Single replacements in a minibinder against a TlpA family reductase

A tryptophan directly precedes the Cys-Gly-Pro-Cys motif of the target, a TlpA family protein disulfide reductase from a Flavobacteriales bacterium, and it lay within the site addressed by an 83-residue, largely helical minibinder. All structures and binding outcomes described here were computed, and no affinity measurement supports them.

Target sequence: MRTIGQISRPLAVAFVVLASAFSSSGQNVPVIGLDDLESRLNAGKDTTFVVNFWATWCGPCVKELPYFEALELANRDKPLKVLLVSLDFANQLETKVIPFVQTKELVSEVVLMDEDKPNKWIPRVSEDWTGALPATLFTNKEKKTRHFHEGSFKEGELELKLKELDL

Starting binder sequence: QDEEEELYESQSFFRLLYLDMEDLENDEQYERIRRKMNRYYNLIKRYYEENDLFDDPELRESFENYEEIYNYMEEELEERRRR

In the starting model, that tryptophan, target W57, was contacted by binder F14 from the loop after helix 1 and by N65, Y66 and I69 from helix 4. Helix 4 also reached target F89, K96 and K104, while binder helix 2 met target P118 and N119. Each candidate carried one replacement and was compared with the parent, meaning the best design obtained up to that point.

Candidate 1. Versus the parent, L7F was predicted to bind equally well. Binder L7, in helix 1, only grazed target P60, whereas the phenylalanine packed against it. Elsewhere, binder Y18 gained contact with target P118, and binder Y8 lost its packing on target L133 and G151. An aromatic ring is a reasonable partner for proline, but the gains and losses may have cancelled. The parent was retained.

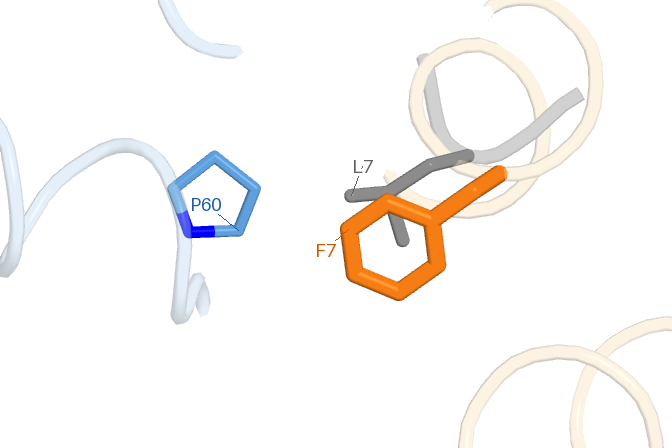
L7F beside target P60, with the old side chain in gray, the new one in orange and target residues in blue. Dashes in these pictures mark polar contacts in a single prediction; the discussion ignores those that don't recur across predictions.

Candidate 2. The E68Q mutant was expected to bind the target less avidly than the parent. Binder E68, in helix 4, formed a salt bridge with target K96. Glutamine, similar in size but neutral, made a hydrogen bond to the same lysine instead. Loss of the charge pairing probably contributed to the decline, and the replacement was not kept.

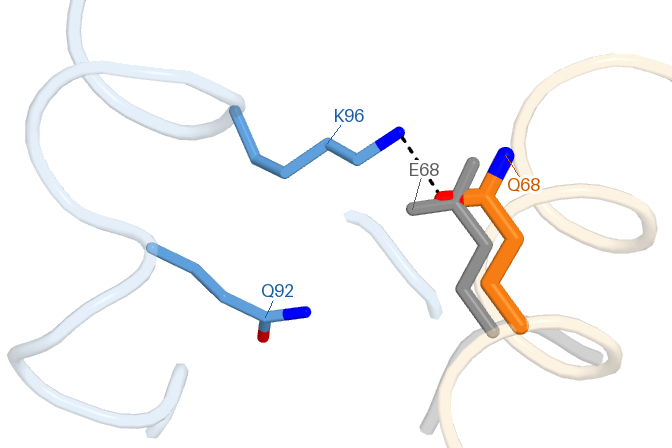
E68Q with target Q92 and K96.

Candidate 3. A change was made to the binder: E68L. The predicted outcome for binding was a decline. Leucine could offer target K96 neither a charge nor a hydrogen bond, and it merely brushed that residue and target Q92. Packing of binder L19 on target P118 and of binder L59 on target K63 also disappeared. A hydrophobic side chain apparently found little to replace the salt bridge at this polar spot, and E68 stayed.

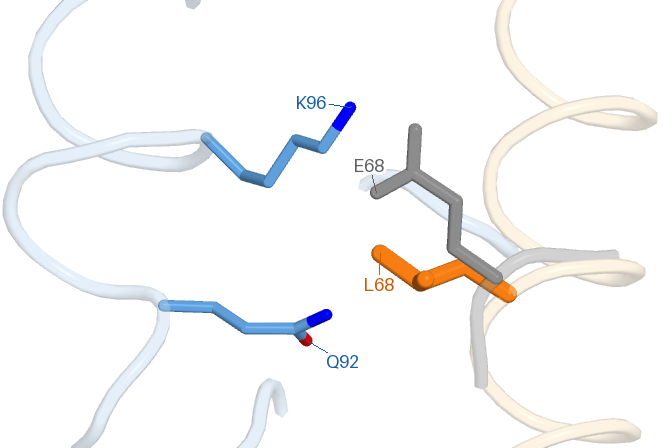
E68L with target Q92 and K96.

Candidate 4. Relative to the parent, N65A was predicted to bind worse. Binder N65, in helix 4, hydrogen-bonded to target T56 and K96 and packed against W57 and K96. Alanine lacks the amide needed for those bonds, which may explain the loss. The mutant could not be placed on the target with confidence, however, so its contacts were unknown. It was set aside.

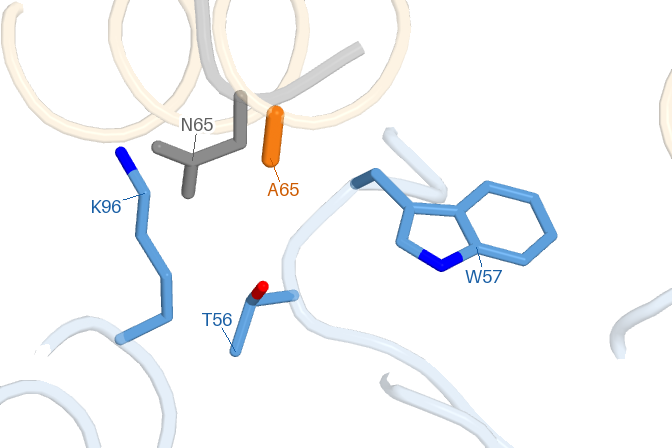
N65A with target T56, W57 and K96.

Candidate 5. The N65Q mutant was expected to bind far less avidly than the parent. Glutamine preserved the amide that had linked the binder to target T56 and K96, but carried it one methylene farther from the helix. Again no reliable bound arrangement emerged. Together with the alanine result, this suggested that the position needed an amide at the reach of asparagine, and N65 was retained.

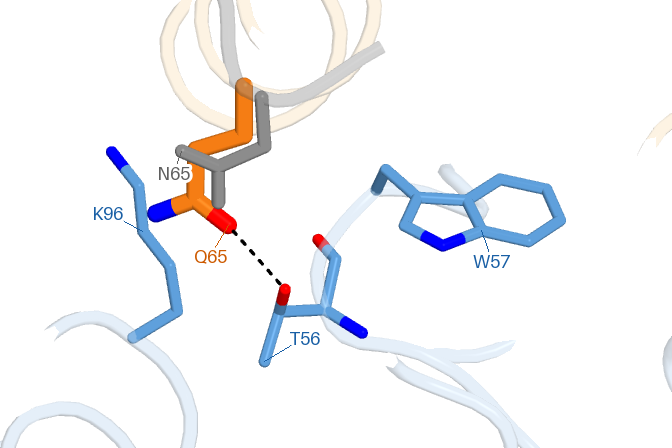
N65Q with target T56, W57 and K96.

Candidate 6. The binder received the replacement E68P, and the predicted outcome was a large decline in binding. Proline removed the carboxylate that had paired with target K96. It also lacks a backbone amide hydrogen and tends to distort helices, so it may have disturbed helix 4 and the interface residues on either side. The modelled complex was too uncertain to confirm this, and the parent stood.

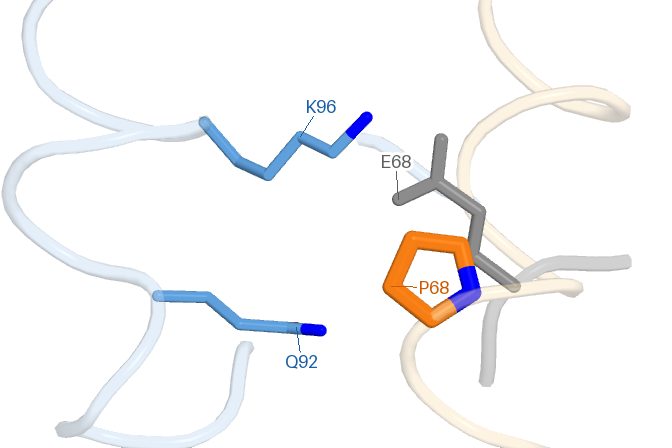
E68P with target Q92 and K96.

Candidate 7. Versus the parent, I69Y was predicted to bind far better. Binder I69, in helix 4, packed against target W57, F89 and Q92; the tyrosine kept W57 and F89 but no longer engaged Q92. The binder shifted on the target, with Y18 gaining contact with target P118 and N65 packing on target T56, while Y8 lost target L133 and G151. A broad ring plausibly suited the two aromatic target residues better than a branched aliphatic group, although the repositioning may also have contributed. The I69Y design became the parent.

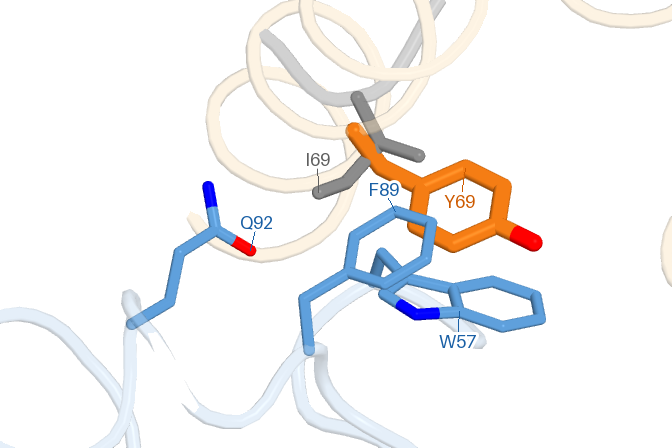
I69Y with target W57, F89 and Q92.

Candidate 8. The S12N mutant was expected to bind just as the parent did. Binder S12, in the loop after helix 1, rested against target A132. Asparagine maintained that contact and added a hydrogen bond to target T130. The new bond brought no evident benefit, perhaps because polar groups on a loop can be satisfied about as well by water. The parent remained the I69Y design.

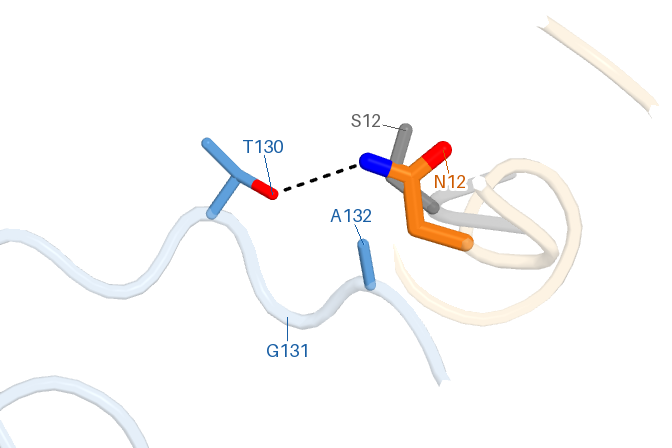
S12N with target T130, G131 and A132.

Candidate 9. Q11E was introduced into the binder, and the predicted outcome for binding was an improvement. In the parent, this loop glutamine packed against target W57 and C58. The glutamate left both and only skimmed target L133 and S152, forming no salt bridge, so its own contacts did not explain the gain. In the new model, binder F14 lay against target W57, C58 and P60, and binder F14, R15 and L16 hydrogen-bonded to the backbone of target L133, T130 and G131, respectively. The charged side chain may have favored this arrangement of the loop indirectly. The design carrying I69Y+Q11E became the parent.

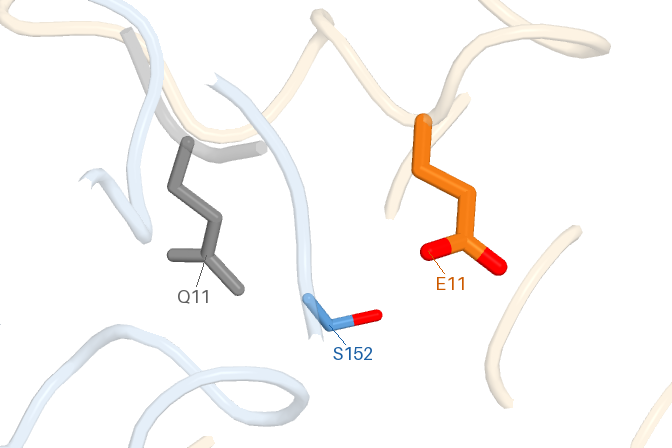
Q11E near target S152, with the old binder superimposed on the new pose.

Candidate 10. Compared with the parent, E68D was predicted to bind worse. Aspartate retained the salt bridge to target K96 and also packed against that lysine, but binder E22, in helix 2, lost its contact with target P118. Negative charge alone was therefore insufficient. Across the variants at position 68, glutamate appeared to offer the most suitable combination of charge, reach and compatibility with a helix, and it was kept.

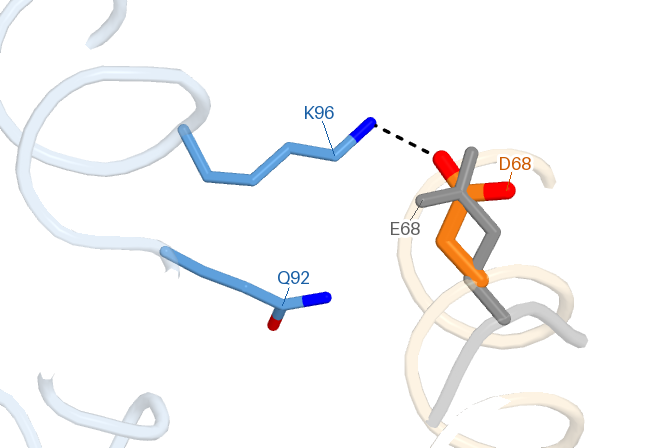
E68D with target Q92 and K96.

Candidate 11. The S62I mutant was expected to bind the target far less avidly than the parent. Binder S62, in helix 4, hydrogen-bonded to the backbone of target T56 and G59, on either side of the tryptophan and first cysteine. Isoleucine packed against target W57 and V62 but could not make those bonds. Nearby, binder E58 lost contact with target V62, and binder L59 with target G59. The larger, nonpolar group probably deprived the target backbone of a partner and hindered close approach of the helix. It was not adopted.

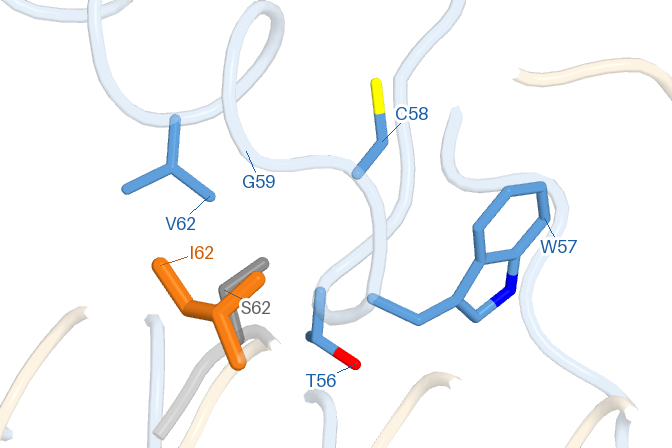
S62I with target T56, W57, C58, G59 and V62.

Candidate 12. The same binder position was given the replacement S62L, and the predicted outcome was a large decline in binding. Leucine exchanged the serine's hydrogen bonds for packing on target W57 and G59, and the binder moved. Binder S12 gained a hydrogen bond to the backbone of target L133, and binder R15 reached target L87. Binder F14, however, lost its packing on target C58 and P60 and its backbone bond to L133. Both results at position 62 pointed to a need for a small polar side chain, and serine stayed.

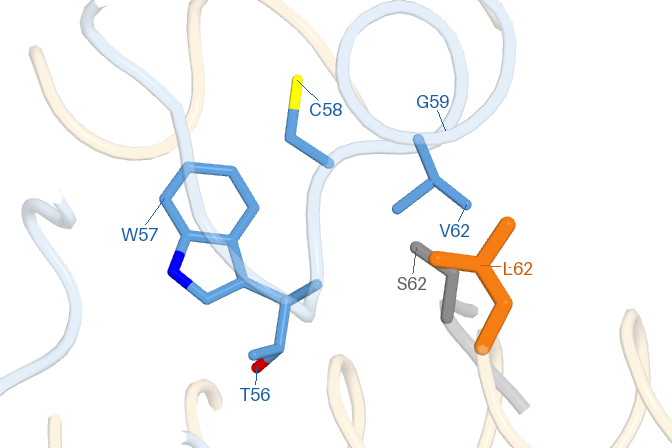
S62L with target T56, W57, C58, G59 and V62.

Candidate 13. Versus the parent, Y66F was predicted to bind far worse. Either ring at this helix 4 position packed against target W57, and the tyrosine hydroxyl had shown no hydrogen bond to the target. The losses occurred at binder R15, which gave up its bond to the backbone of target T130 and its packing on G131. The hydroxyl may have helped organize the binder's own loop, but the local contacts did not account for so large an effect. Y66 was retained.

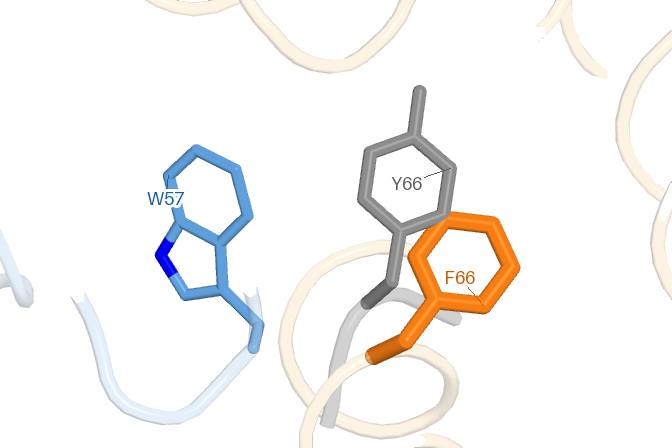
Y66F with target W57.

Candidate 14. The L59Y mutant was expected to bind less avidly than the parent. Binder L59, early in helix 4, packed against target G59 and V62. Tyrosine kept G59 but traded V62 for K63, and binder R15 lost contact with target G131. Leucine seemed the better fit for this small nonpolar patch at the start of a target helix, and the parent was unchanged.

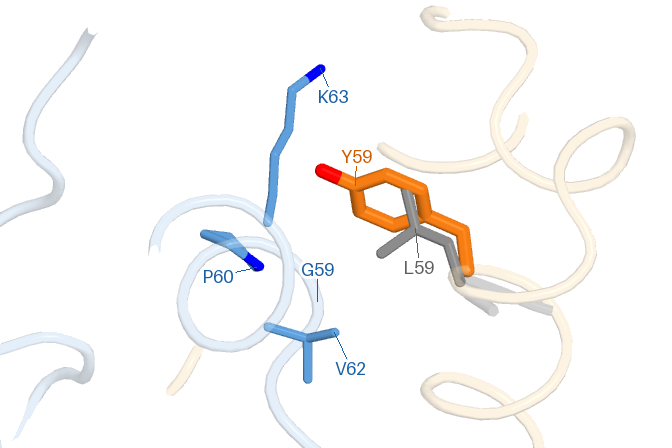
L59Y with target G59, P60, V62 and K63.

Candidate 15. A change was made in binder helix 3: I44Y. The predicted outcome for binding was a large decline. The isoleucine had no persistent contact with the target, whereas tyrosine reached the backbone of target W57 and hydrogen-bonded to it. The interface contacts thus gave no reason for the decline; the bulky ring may have disrupted packing among the binder's own helices. The replacement was discarded.

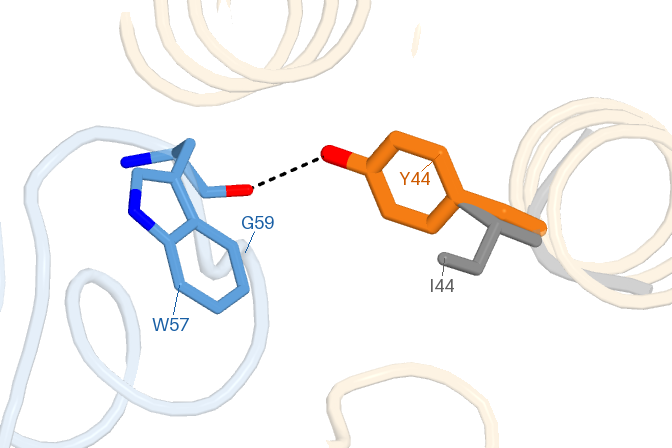
I44Y with target W57 and G59.

Candidate 16. Relative to the parent, Y72I was predicted to bind worse. Both side chains at this helix 4 position packed against target F89. With isoleucine, however, binder R15 lost its hydrogen bond to the backbone of target T130 and its packing on G131, and binder L16 lost target L87. The smaller side chain may have supported the binder less well against F89, with consequences for the loop. Tyrosine was kept.

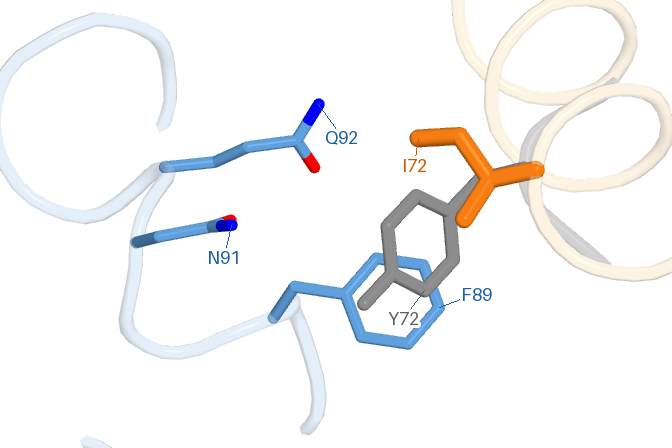
Y72I with target F89, N91 and Q92.

The best design overall was candidate 9, carrying Q11E+I69Y. It was predicted to bind far better than the starting design, and its interface was modelled with confidence.

Final binder sequence: QDEEEELYESESFFRLLYLDMEDLENDEQYERIRRKMNRYYNLIKRYYEENDLFDDPELRESFENYEEYYNYMEEELEERRRR

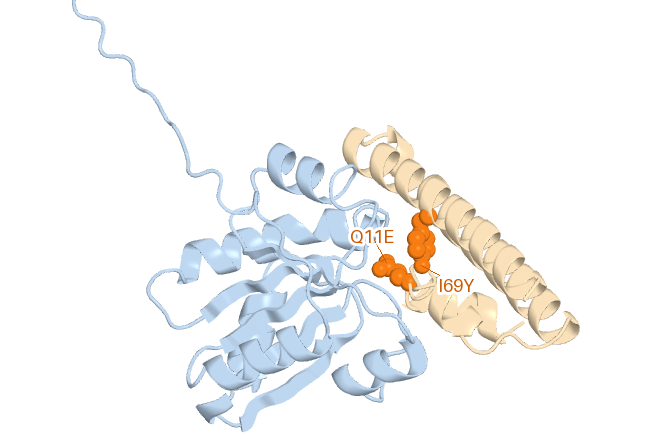
The final complex, with the target in pale blue, the binder in pale orange and the side chains that differ from the start as orange spheres.

Taken together, the predictions favored an aromatic face against target W57 and F89, with tyrosine at binder positions 66, 69 and 72, accompanied by F14, L16 and M73. Beside it they favored closely sized polar residues: serine at 62 for the backbone of target T56 and G59, and asparagine at 65 and glutamate at 68 for target K96. Leucine was preferred to tyrosine at 59, against target G59 and V62, and glutamate to glutamine at 11, for reasons that remained uncertain. The best model also had binder residues 14 to 16 hydrogen-bonded along target T130 to L133, helix 2 resting on target P118, and binder E58 paired with target K104, although none of these binder residues was itself varied.

The predictions disfavored bulky nonpolar groups at 62, a shorter or longer side chain at 65, and neutral residues, aspartate or especially proline at 68. They also argued against removing the hydroxyl at 66, removing the ring at 72, or placing tyrosine at 44. An added contact, as seen at positions 7, 12 and 44, was not in itself enough to improve predicted binding.